The target was a nuclear transport factor 2 family protein from Alphaproteobacteria.

Target sequence: MIKKNNIENYVKLFESLNLENLNKFDKLLDENIYFEDPFNKVYGIENFKRIFSNTLNKLDNVEFKVLNIISKNNIYIIKWEMIYFAFNKNNSIFGLSEVTIGANKKIVSHIDYWDSYNNFYTKIPIFGLIFKFVLSLVRKRI

The starting binder was an 82-residue minibinder with four helices: MTDEELVELAVSFVQVLWAFNVDDDELLYEARREYSRVTGASEEELKAIFDEAKEMDEKGEGRAALEWYRRELRELLKRLSQ

Here is the predicted structure of the unmutated complex.
Amino acid sequence: MIKKNNIENYVKLFESLNLENLNKFDKLLDENIYFEDPFNKVYGIENFKRIFSNTLNKLDNVEFKVLNIISKNNIYIIKWEMIYFAFNKNNSIFGLSEVTIGANKKIVSHIDYWDSYNNFYTKIPIFGLIFKFVLSLVRKRI
Amino acid sequence: MTDEELVELAVSFVQVLWAFNVDDDELLYEARREYSRVTGASEEELKAIFDEAKEMDEKGEGRAALEWYRRELRELLKRLSQ
Repeated sequence: MIKKNNIENYVKLFESLNLENLNKFDKLLDENIYFEDPFNKVYGIENFKRIFSNTLNKLDNVEFKVLNIISKNNIYIIKWEMIYFAFNKNNSIFGLSEVTIGANKKIVSHIDYWDSYNNFYTKIPIFGLIFKFVLSLVRKRI
Repeated sequence: MTDEELVELAVSFVQVLWAFNVDDDELLYEARREYSRVTGASEEELKAIFDEAKEMDEKGEGRAALEWYRRELRELLKRLSQ
């Protein structure tokens, strides 16, 4: 291993990710990697790559930016921004990833925490107003 | 909103849903119902156009499916304005 920290290579790959370099994950991921986000729960390198190839293939101008990394032992918390073009504008999703490095120094788990309501449902111009209103009625704690 | 703005709104909505693998039938139902109310298009015809585009996307033709969807919606809204 040329670098001492596989997390640095993982982060760099995400920040330059495109449809042509997804196979670079093969050397970084455990064969049975667990990936989870608000809409997906999958196992395995090919399923992991399919999640991101789907995103990259269907959204315009996708860019990942890593904003901060903190860690304890083999667990890394990564703050990131994902930028994409839709609804005739640039959009951002901010989130946290919990990334776990296994004994073989490969990534064994990647769990994304981001708020689908505030980052996805409310960003839809005409329908977001309806969802925001309905959810406020259901979640009326006030 | 102009017809073209309404077409691009729907295309962006589907684009985002598919890109994030959103499987939310209630969202789809409510979105279709509201789009029907705003445009005057029937919910049944809107569903038929969406279902065909979704079938194309599931076969791996995601970009082509979005372009087909755009064209079908554009034609539908044009017919309603005549």

The site on the target combined a polar helical stretch, carrying N54, T55 and K58, with a hydrophobic surface formed by F39, L59, M82, Y84, F87, I93, W114 and F120. Beside it lay further nonpolar residues, including I126, F127 and F131. The binder met this site mainly through its first helix and the loop that followed.

None of these binders was made or assayed, so all structures and binding effects are computed. Every mutation was in the binder, and each variant was built from and compared with the working design, the best one up to that point.

## Variant 1: Q15→D/L66→E

Q15 hydrogen-bonded to the target's D60 and the backbone of its K58, while L66 only grazed K58. The pair was computed to be unfavorable. D15 lost those hydrogen bonds, and E66 made no stable contact. Aspartate is shorter than glutamine, lacks its donor group and probably sat poorly near the target's acidic D60.

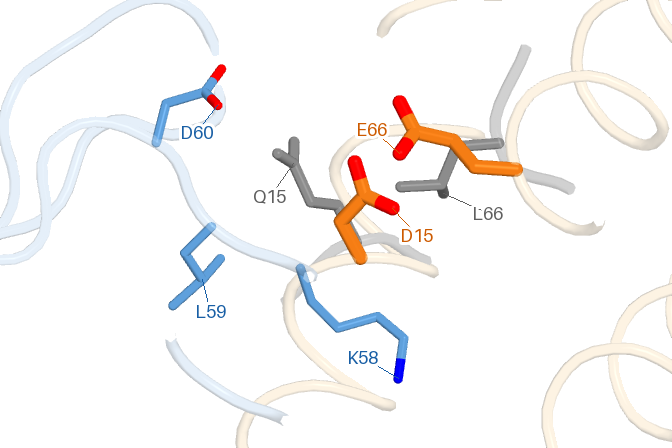
Q15→D/L66→E near target K58, L59 and D60, with old side chains in gray, new ones in orange and target residues in blue. Dashes in these pictures mark polar contacts in a single prediction; only those that persist from model to model count as bonds in the text.

## Variant 2: Q15→R/L17→E/F20→N

Besides removing Q15 with its hydrogen bonds, this variant replaced L17, which rested on target F120, and F20, which nestled among target L59, M82, Y84, I93, W114 and F120. The predicted effect was strongly negative, and no reliable binding pose emerged. Putting polar groups against so hydrophobic a surface was a likely cause, though the mutations could not be separated.

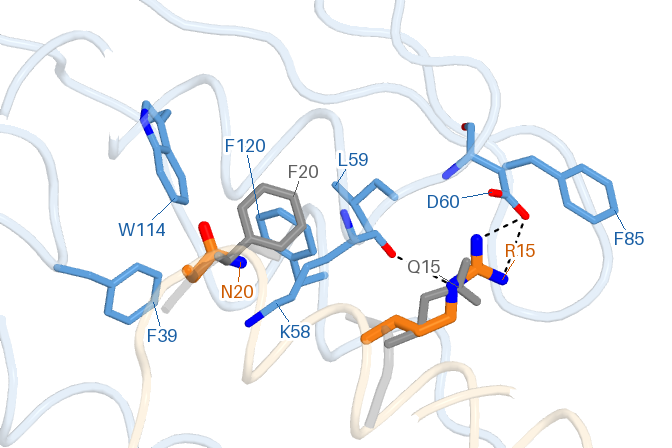
F20→N and Q15→R with target F39, K58, L59, D60, W114 and F120.

## Variant 3: F20→K/A31→Y/R63→Y

F20 occupied that hydrophobic pocket, A31 touched target F127, and R63 formed a salt bridge with target D60 and hydrogen bonds to the nearby backbone. This variant was a far poorer predicted binder, again without a trustworthy pose. Burying a lysine charge in the pocket would be costly, and losing the R63 interactions may have added to the penalty.

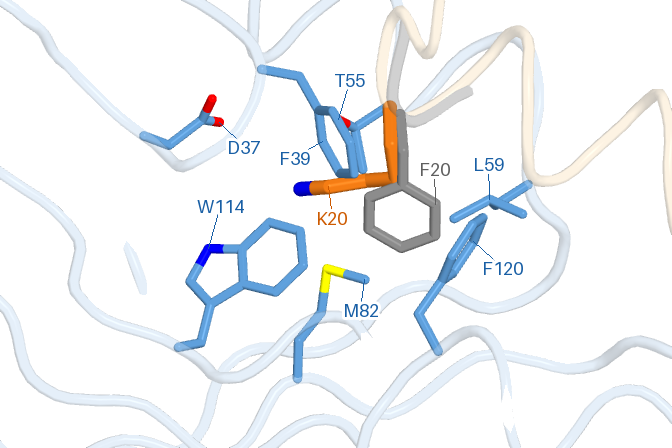
F20→K with target F39, L59, M82, W114 and F120.

## Variant 4: V16→L/A31→L

V16 lay against the target's F87 and F120, and A31 against its F127. Enlarging both left predicted binding about the same. L16 additionally reached target I124 and L31 stayed on F127, but binder L9, S12 and F13 lost contacts with target F87. The gains and losses may have cancelled.

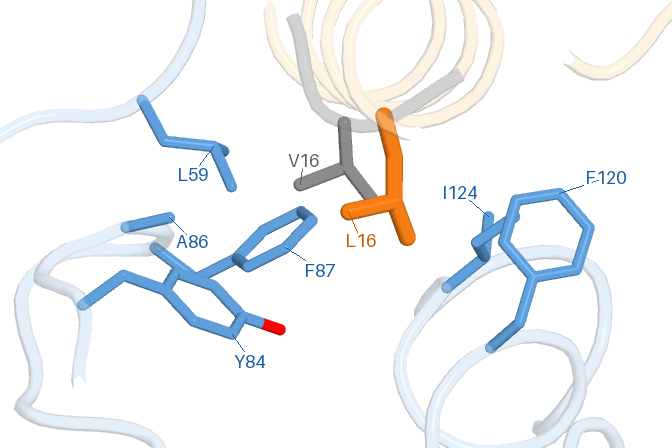
V16→L with target F87, F120 and I124.

## Variant 5: L9→Y/L27→S/E34→F

L9 contacted target F87, P125 and I126; L27 met target Y121 and F131; and E34 lay along target I126, F127 and I130. The computed effect was roughly neutral. Y9 retained F87 and P125, S27 touched F127, and F34 merely brushed P125. This edge of the interface seemed tolerant of quite different side chains.

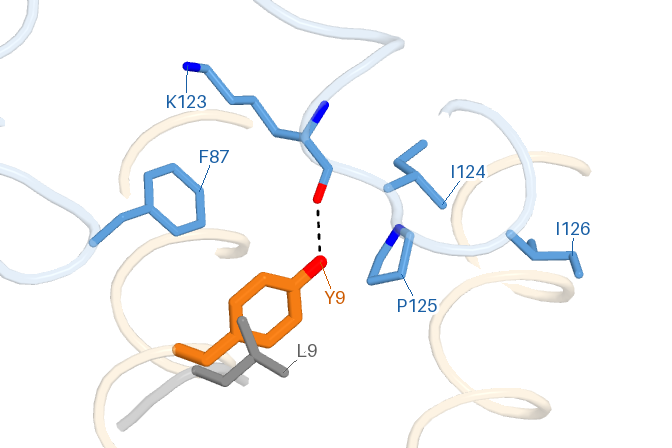
L9→Y with target F87, P125 and I126.

## Variant 6: V22→I/L66→F

V22, in the loop after helix 1, sat against target F39 and F120, while L66 in helix 4 hardly reached target K58. The variant was expected to be a stronger binder and became the working design. I22 kept the same partners with an extra methyl group, and F66 now leaned on K58. Fuller packing at either position could explain the gain, since an aromatic ring can cover the hydrocarbon stem of a lysine.

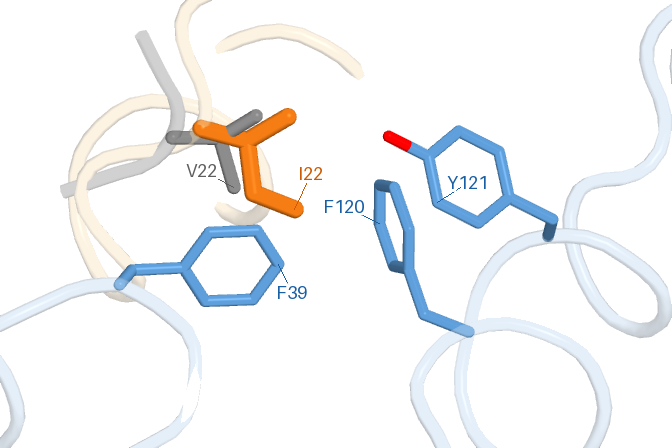
V22→I with target F39, F120 and Y121.

## Variant 7: I22→V/E58→K/F66→L

I22 touched target F39 and F120, F66 touched target K58, and the binder's own E58 had no lasting partner on the target. The predicted effect was negative. V22 kept its neighbors, but neither L66 nor the new lysine engaged the target. The result fitted a benefit from I22, F66 or both, although the charge reversal could also have mattered.

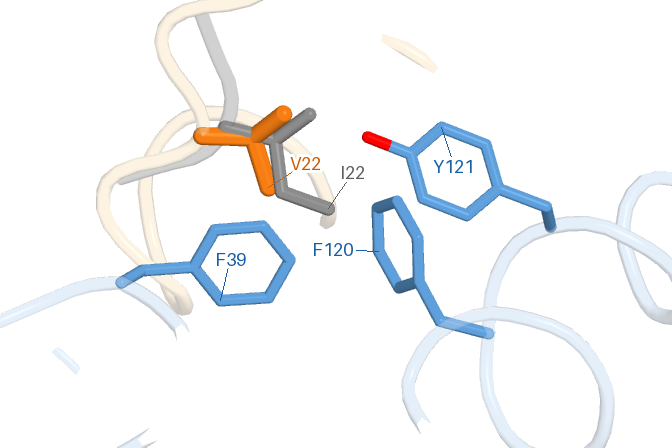
I22→V with target F39, F120 and Y121.

## Variant 8: E26→F/F66→I

E26 in helix 2 had no regular contact with the target, whereas F66 rested on target K58. Together the mutations were computed to be unfavorable. Neither F26 nor I66 held a contact. Like leucine, isoleucine failed to pack against the lysine, suggesting that the longer, flat ring suited position 66, though F26 may have shared the blame.

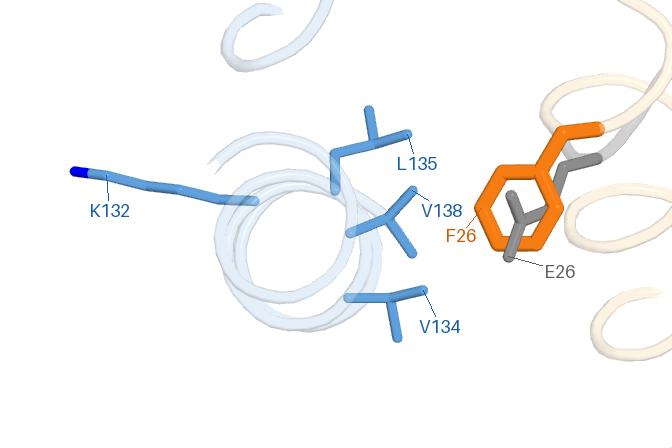
E26→F with target K132, V134, L135 and V138.

## Variant 9: L9→M/S12→N/E26→Q

L9 lay against target F87, P125 and I126. S12 touched target A86 and F87 and hydrogen-bonded to the F87 backbone, while E26 had no stable partner. Predicted binding was essentially unchanged. N12 reproduced the serine's contacts, M9 only skimmed F87, and Q26 remained free. Another small, neutral polar residue apparently could serve at position 12.

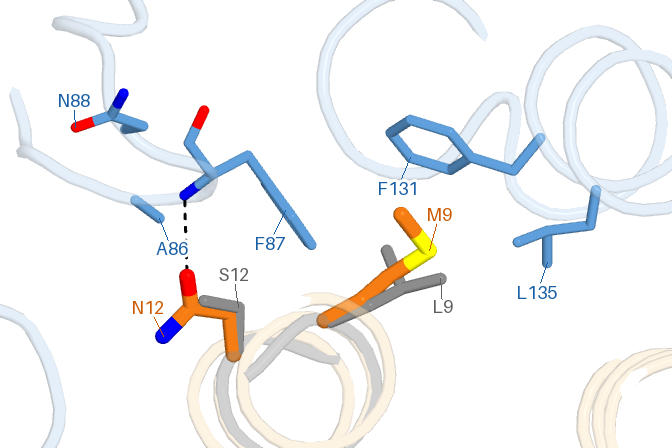
L9→M/S12→N with target A86, F87, N88 and F131, the old binder laid onto the new pose.

## Variant 10: W18→F/L28→V/E30→A

W18 hydrogen-bonded through its backbone to target N54, while L28 and E30 made no persistent target contacts. The variant was neither a better nor a poorer predicted binder. F18 lightly touched target K58, and V28 and A30 stayed unengaged. The large tryptophan side chain thus seemed dispensable here.

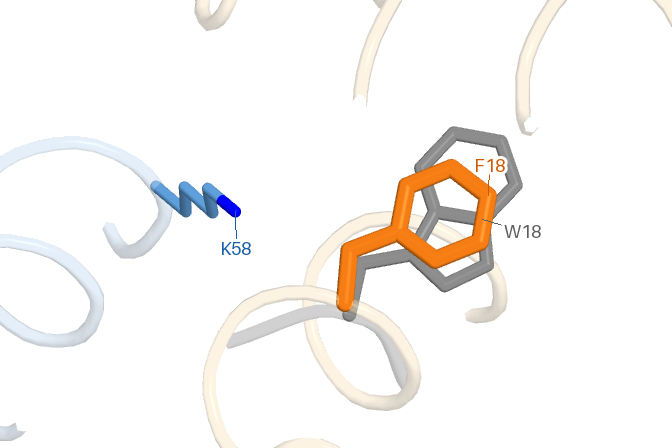
W18→F beside target K58.

## Variant 11: A19→G/E30→A/K59→R

A19 lay against target K58 and L59, its backbone hydrogen-bonded to target N54. The binder's E30 and K59 had no steady partners. This combination was computed to be favorable and became the working design.

G19 formed backbone hydrogen bonds with target T55, including one to its main chain, and the backbone of binder F20 bonded to target N40. A30 touched target F133, while R59 remained free. Removing the methyl group at position 19 plausibly let the backbone settle closer to the target helix. E30→A had been part of a neutral variant, which pointed toward the glycine without proving its role.

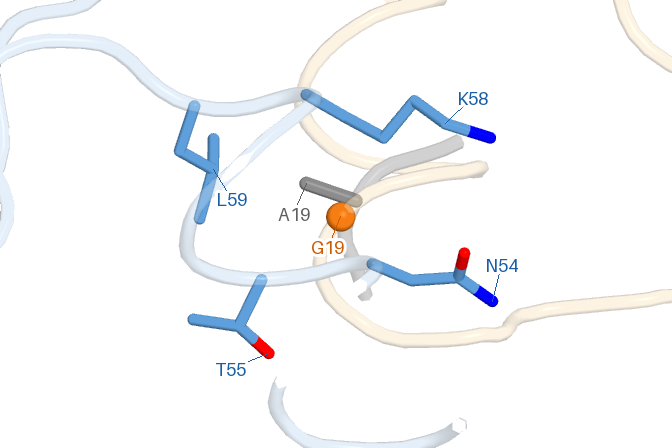
A19→G with target N54, T55, K58 and L59.

## Variant 12: F13→Y/E26→L/D57→G

F13 by now only grazed target F87, E26 was unengaged, and D57 in helix 3 formed a salt bridge with target K58. A weaker binder was expected from these mutations. Y13 gained packing with target F87, I124 and F131, and L26 reached target V134, but G57 could not form the salt bridge. That loss, or the flexibility of glycine within a helix, may have outweighed the added contacts.

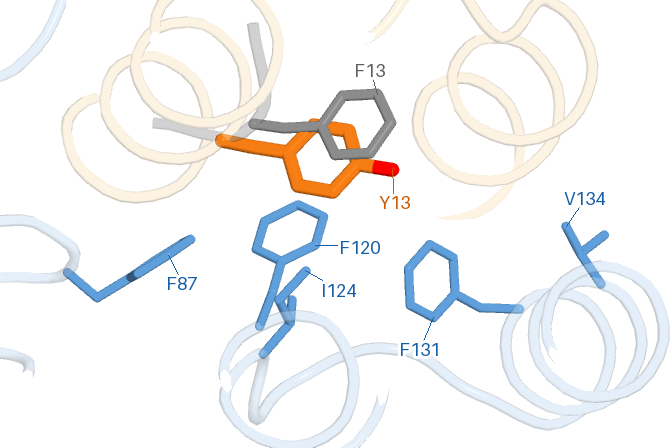
F13→Y with target F87, I124 and F131.

## Variant 13: S12→E/I22→E/A30→I

S12 touched target A86 and F87 and bonded to the F87 backbone, I22 lay on target F39, and A30 on target F133. The predicted effect was strongly negative. The pose shifted, and binder G19 lost its main-chain bond with target T55. E12 kept the F87 hydrogen bond and I30 lost contact. E22 bonded to target Y121 but also pressed against F39 and F120, where shielding its charge from water was probably costly.

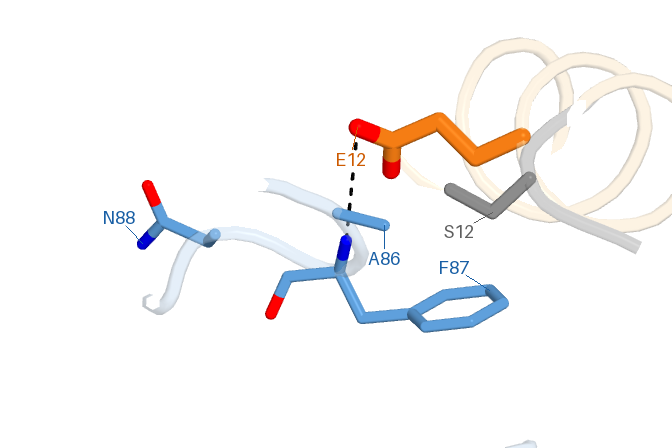
S12→E with target A86, F87 and N88.

## Variant 14: L6→K/E34→Q/D57→R

L6 touched target F127, E34 no longer had a stable contact, and D57 paired with target K58. The set was computed to be unfavorable. K6 left the interface, Q34 met target L129, and R57 lay against K58. Replacing an attractive charge pair with like charges was a likely cost, as was losing the leucine contact.

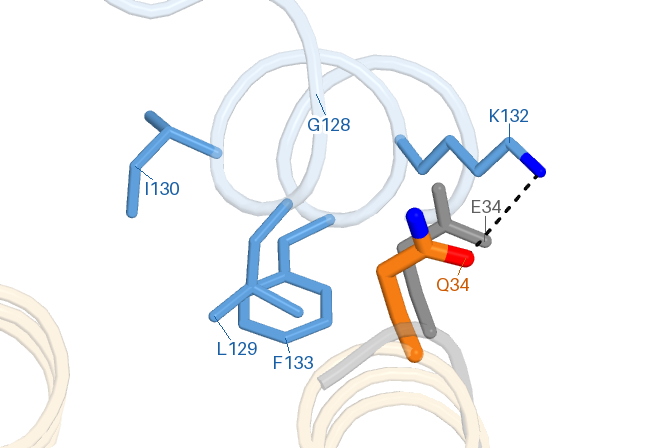
E34→Q with target L129, I130 and F133.

## Variant 15: G19→S/D57→N

G19 bonded through its backbone to target T55, and D57 supplied the salt bridge to target K58. This variant was a poorer predicted binder. S19 had backbone bonds to target N54 and T55 and touched K58 and L59, much like the original alanine, but the bond between main chains was gone. N57 offered K58 only a neutral hydrogen bond. Either change could have accounted for the decline.

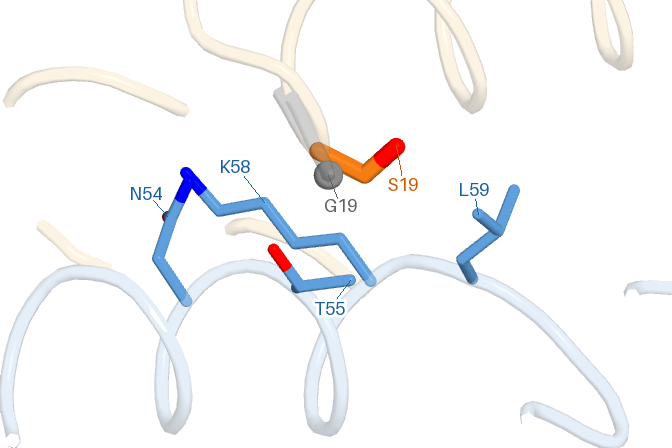
G19→S with target N54, T55, K58 and L59.

## Variant 16: F20→I/I22→L

F20 sat among target L59, M82, Y84, I93 and W114, with a backbone bond to target N40, and I22 contacted target F39. Predicted binding weakened. I20 touched target F39 and F120 in place of the pocket residues, while L22 met F39 and Y121. Hydrophobicity alone seemed insufficient, as the shorter, branched isoleucine apparently could not fill the space of the ring.

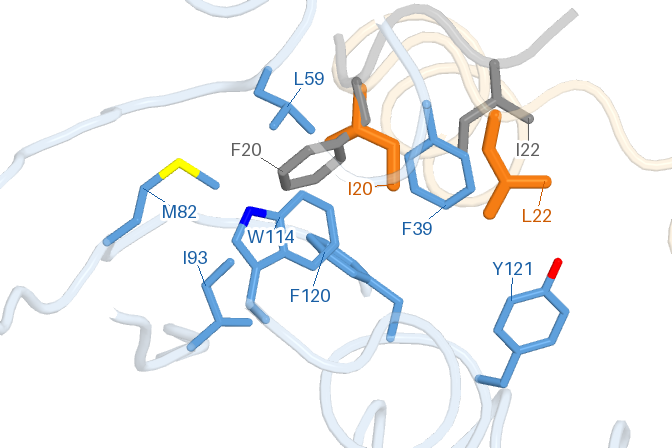
F20→I/I22→L with target F39, L59, M82, I93, W114, F120 and Y121.

## Variant 17: G19→S/L27→K

G19 lay against the backbone of target T55, whereas L27 no longer held a target contact. The predicted effect was negative. K27 reached target Y121, S19 behaved as before, and binder F20 lost its contacts with target N40 and Y84. With D57 intact this time, the result strengthened the inference that a side chain at position 19 disturbed the fit.

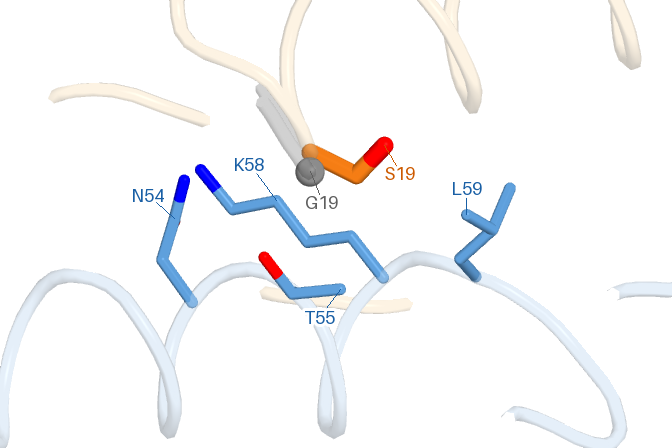
G19→S with target N54, T55, K58 and L59.

## Variant 18: S12→D/G19→S/N21→D

S12 and G19 bonded to the backbones of target F87 and T55, respectively. N21 touched target I51 and N54, hydrogen-bonding to N54 and the I51 backbone. The variant was expected to be a much weaker binder. D12 kept its F87 bond, and S19 again lacked the bond between main chains. D21 bonded to target N40 and N54 but lost I51, probably because aspartate cannot donate to a backbone carbonyl. Partly burying the new charges may have deepened the loss.

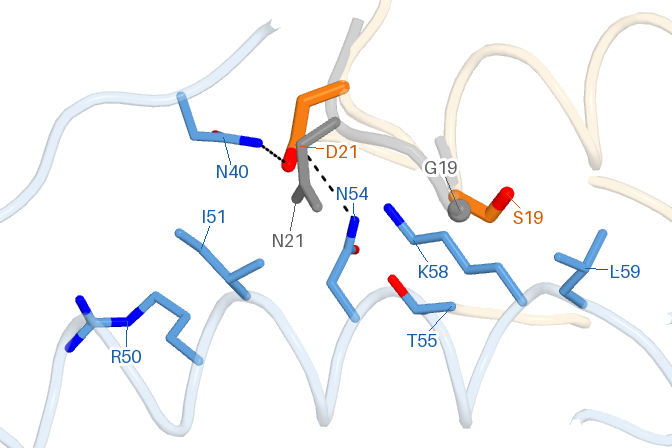
N21→D and G19→S with target N40, I51, N54, T55 and K58.

## The final design

The best design was variant 11, which carried A19→G/V22→I/E30→A/K59→R/L66→F relative to the start. It was a far better predicted binder than the starting design, with a confidently modelled interface.

Final sequence: MTDEELVELAVSFVQVLWGFNIDDDELLYAARREYSRVTGASEEELKAIFDEAKEMDERGEGRAAFEWYRRELRELLKRLSQ

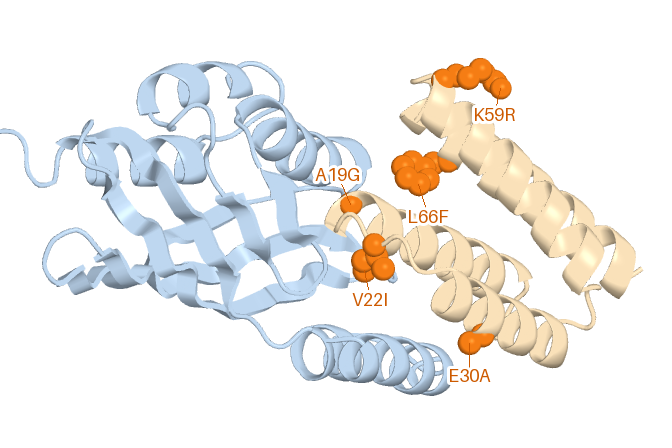
The final complex, with the target in pale blue, the binder in pale orange and side chains that differ from the start as orange spheres.

## What the predictions favored

The interface centered on binder positions 19 to 22. The predictions favored glycine at 19, close to target T55; phenylalanine at 20, in the pocket around target M82, Y84 and W114; asparagine at 21, bonding to target I51 and N54; and isoleucine at 22, on target F39.

Around the target's K58, they favored glutamine at binder position 15 for hydrogen bonds, aspartate at 57 for a salt bridge and phenylalanine at 66 for packing. Near target F87, a small neutral polar residue suited position 12 and a medium-sized hydrophobic one suited 16. Positions 9 and 18 appeared more forgiving.

The features to avoid were polar or shorter side chains at 20, serine at 19, acidic residues at 12, 15, 21 or 22, and loss of the negative charge at 57. Extra hydrophobic contacts at the edge did not reliably improve predicted binding. Because every variant combined mutations, these preferences remained inferences, best supported at positions 19, 20 and 57, where several variants agreed.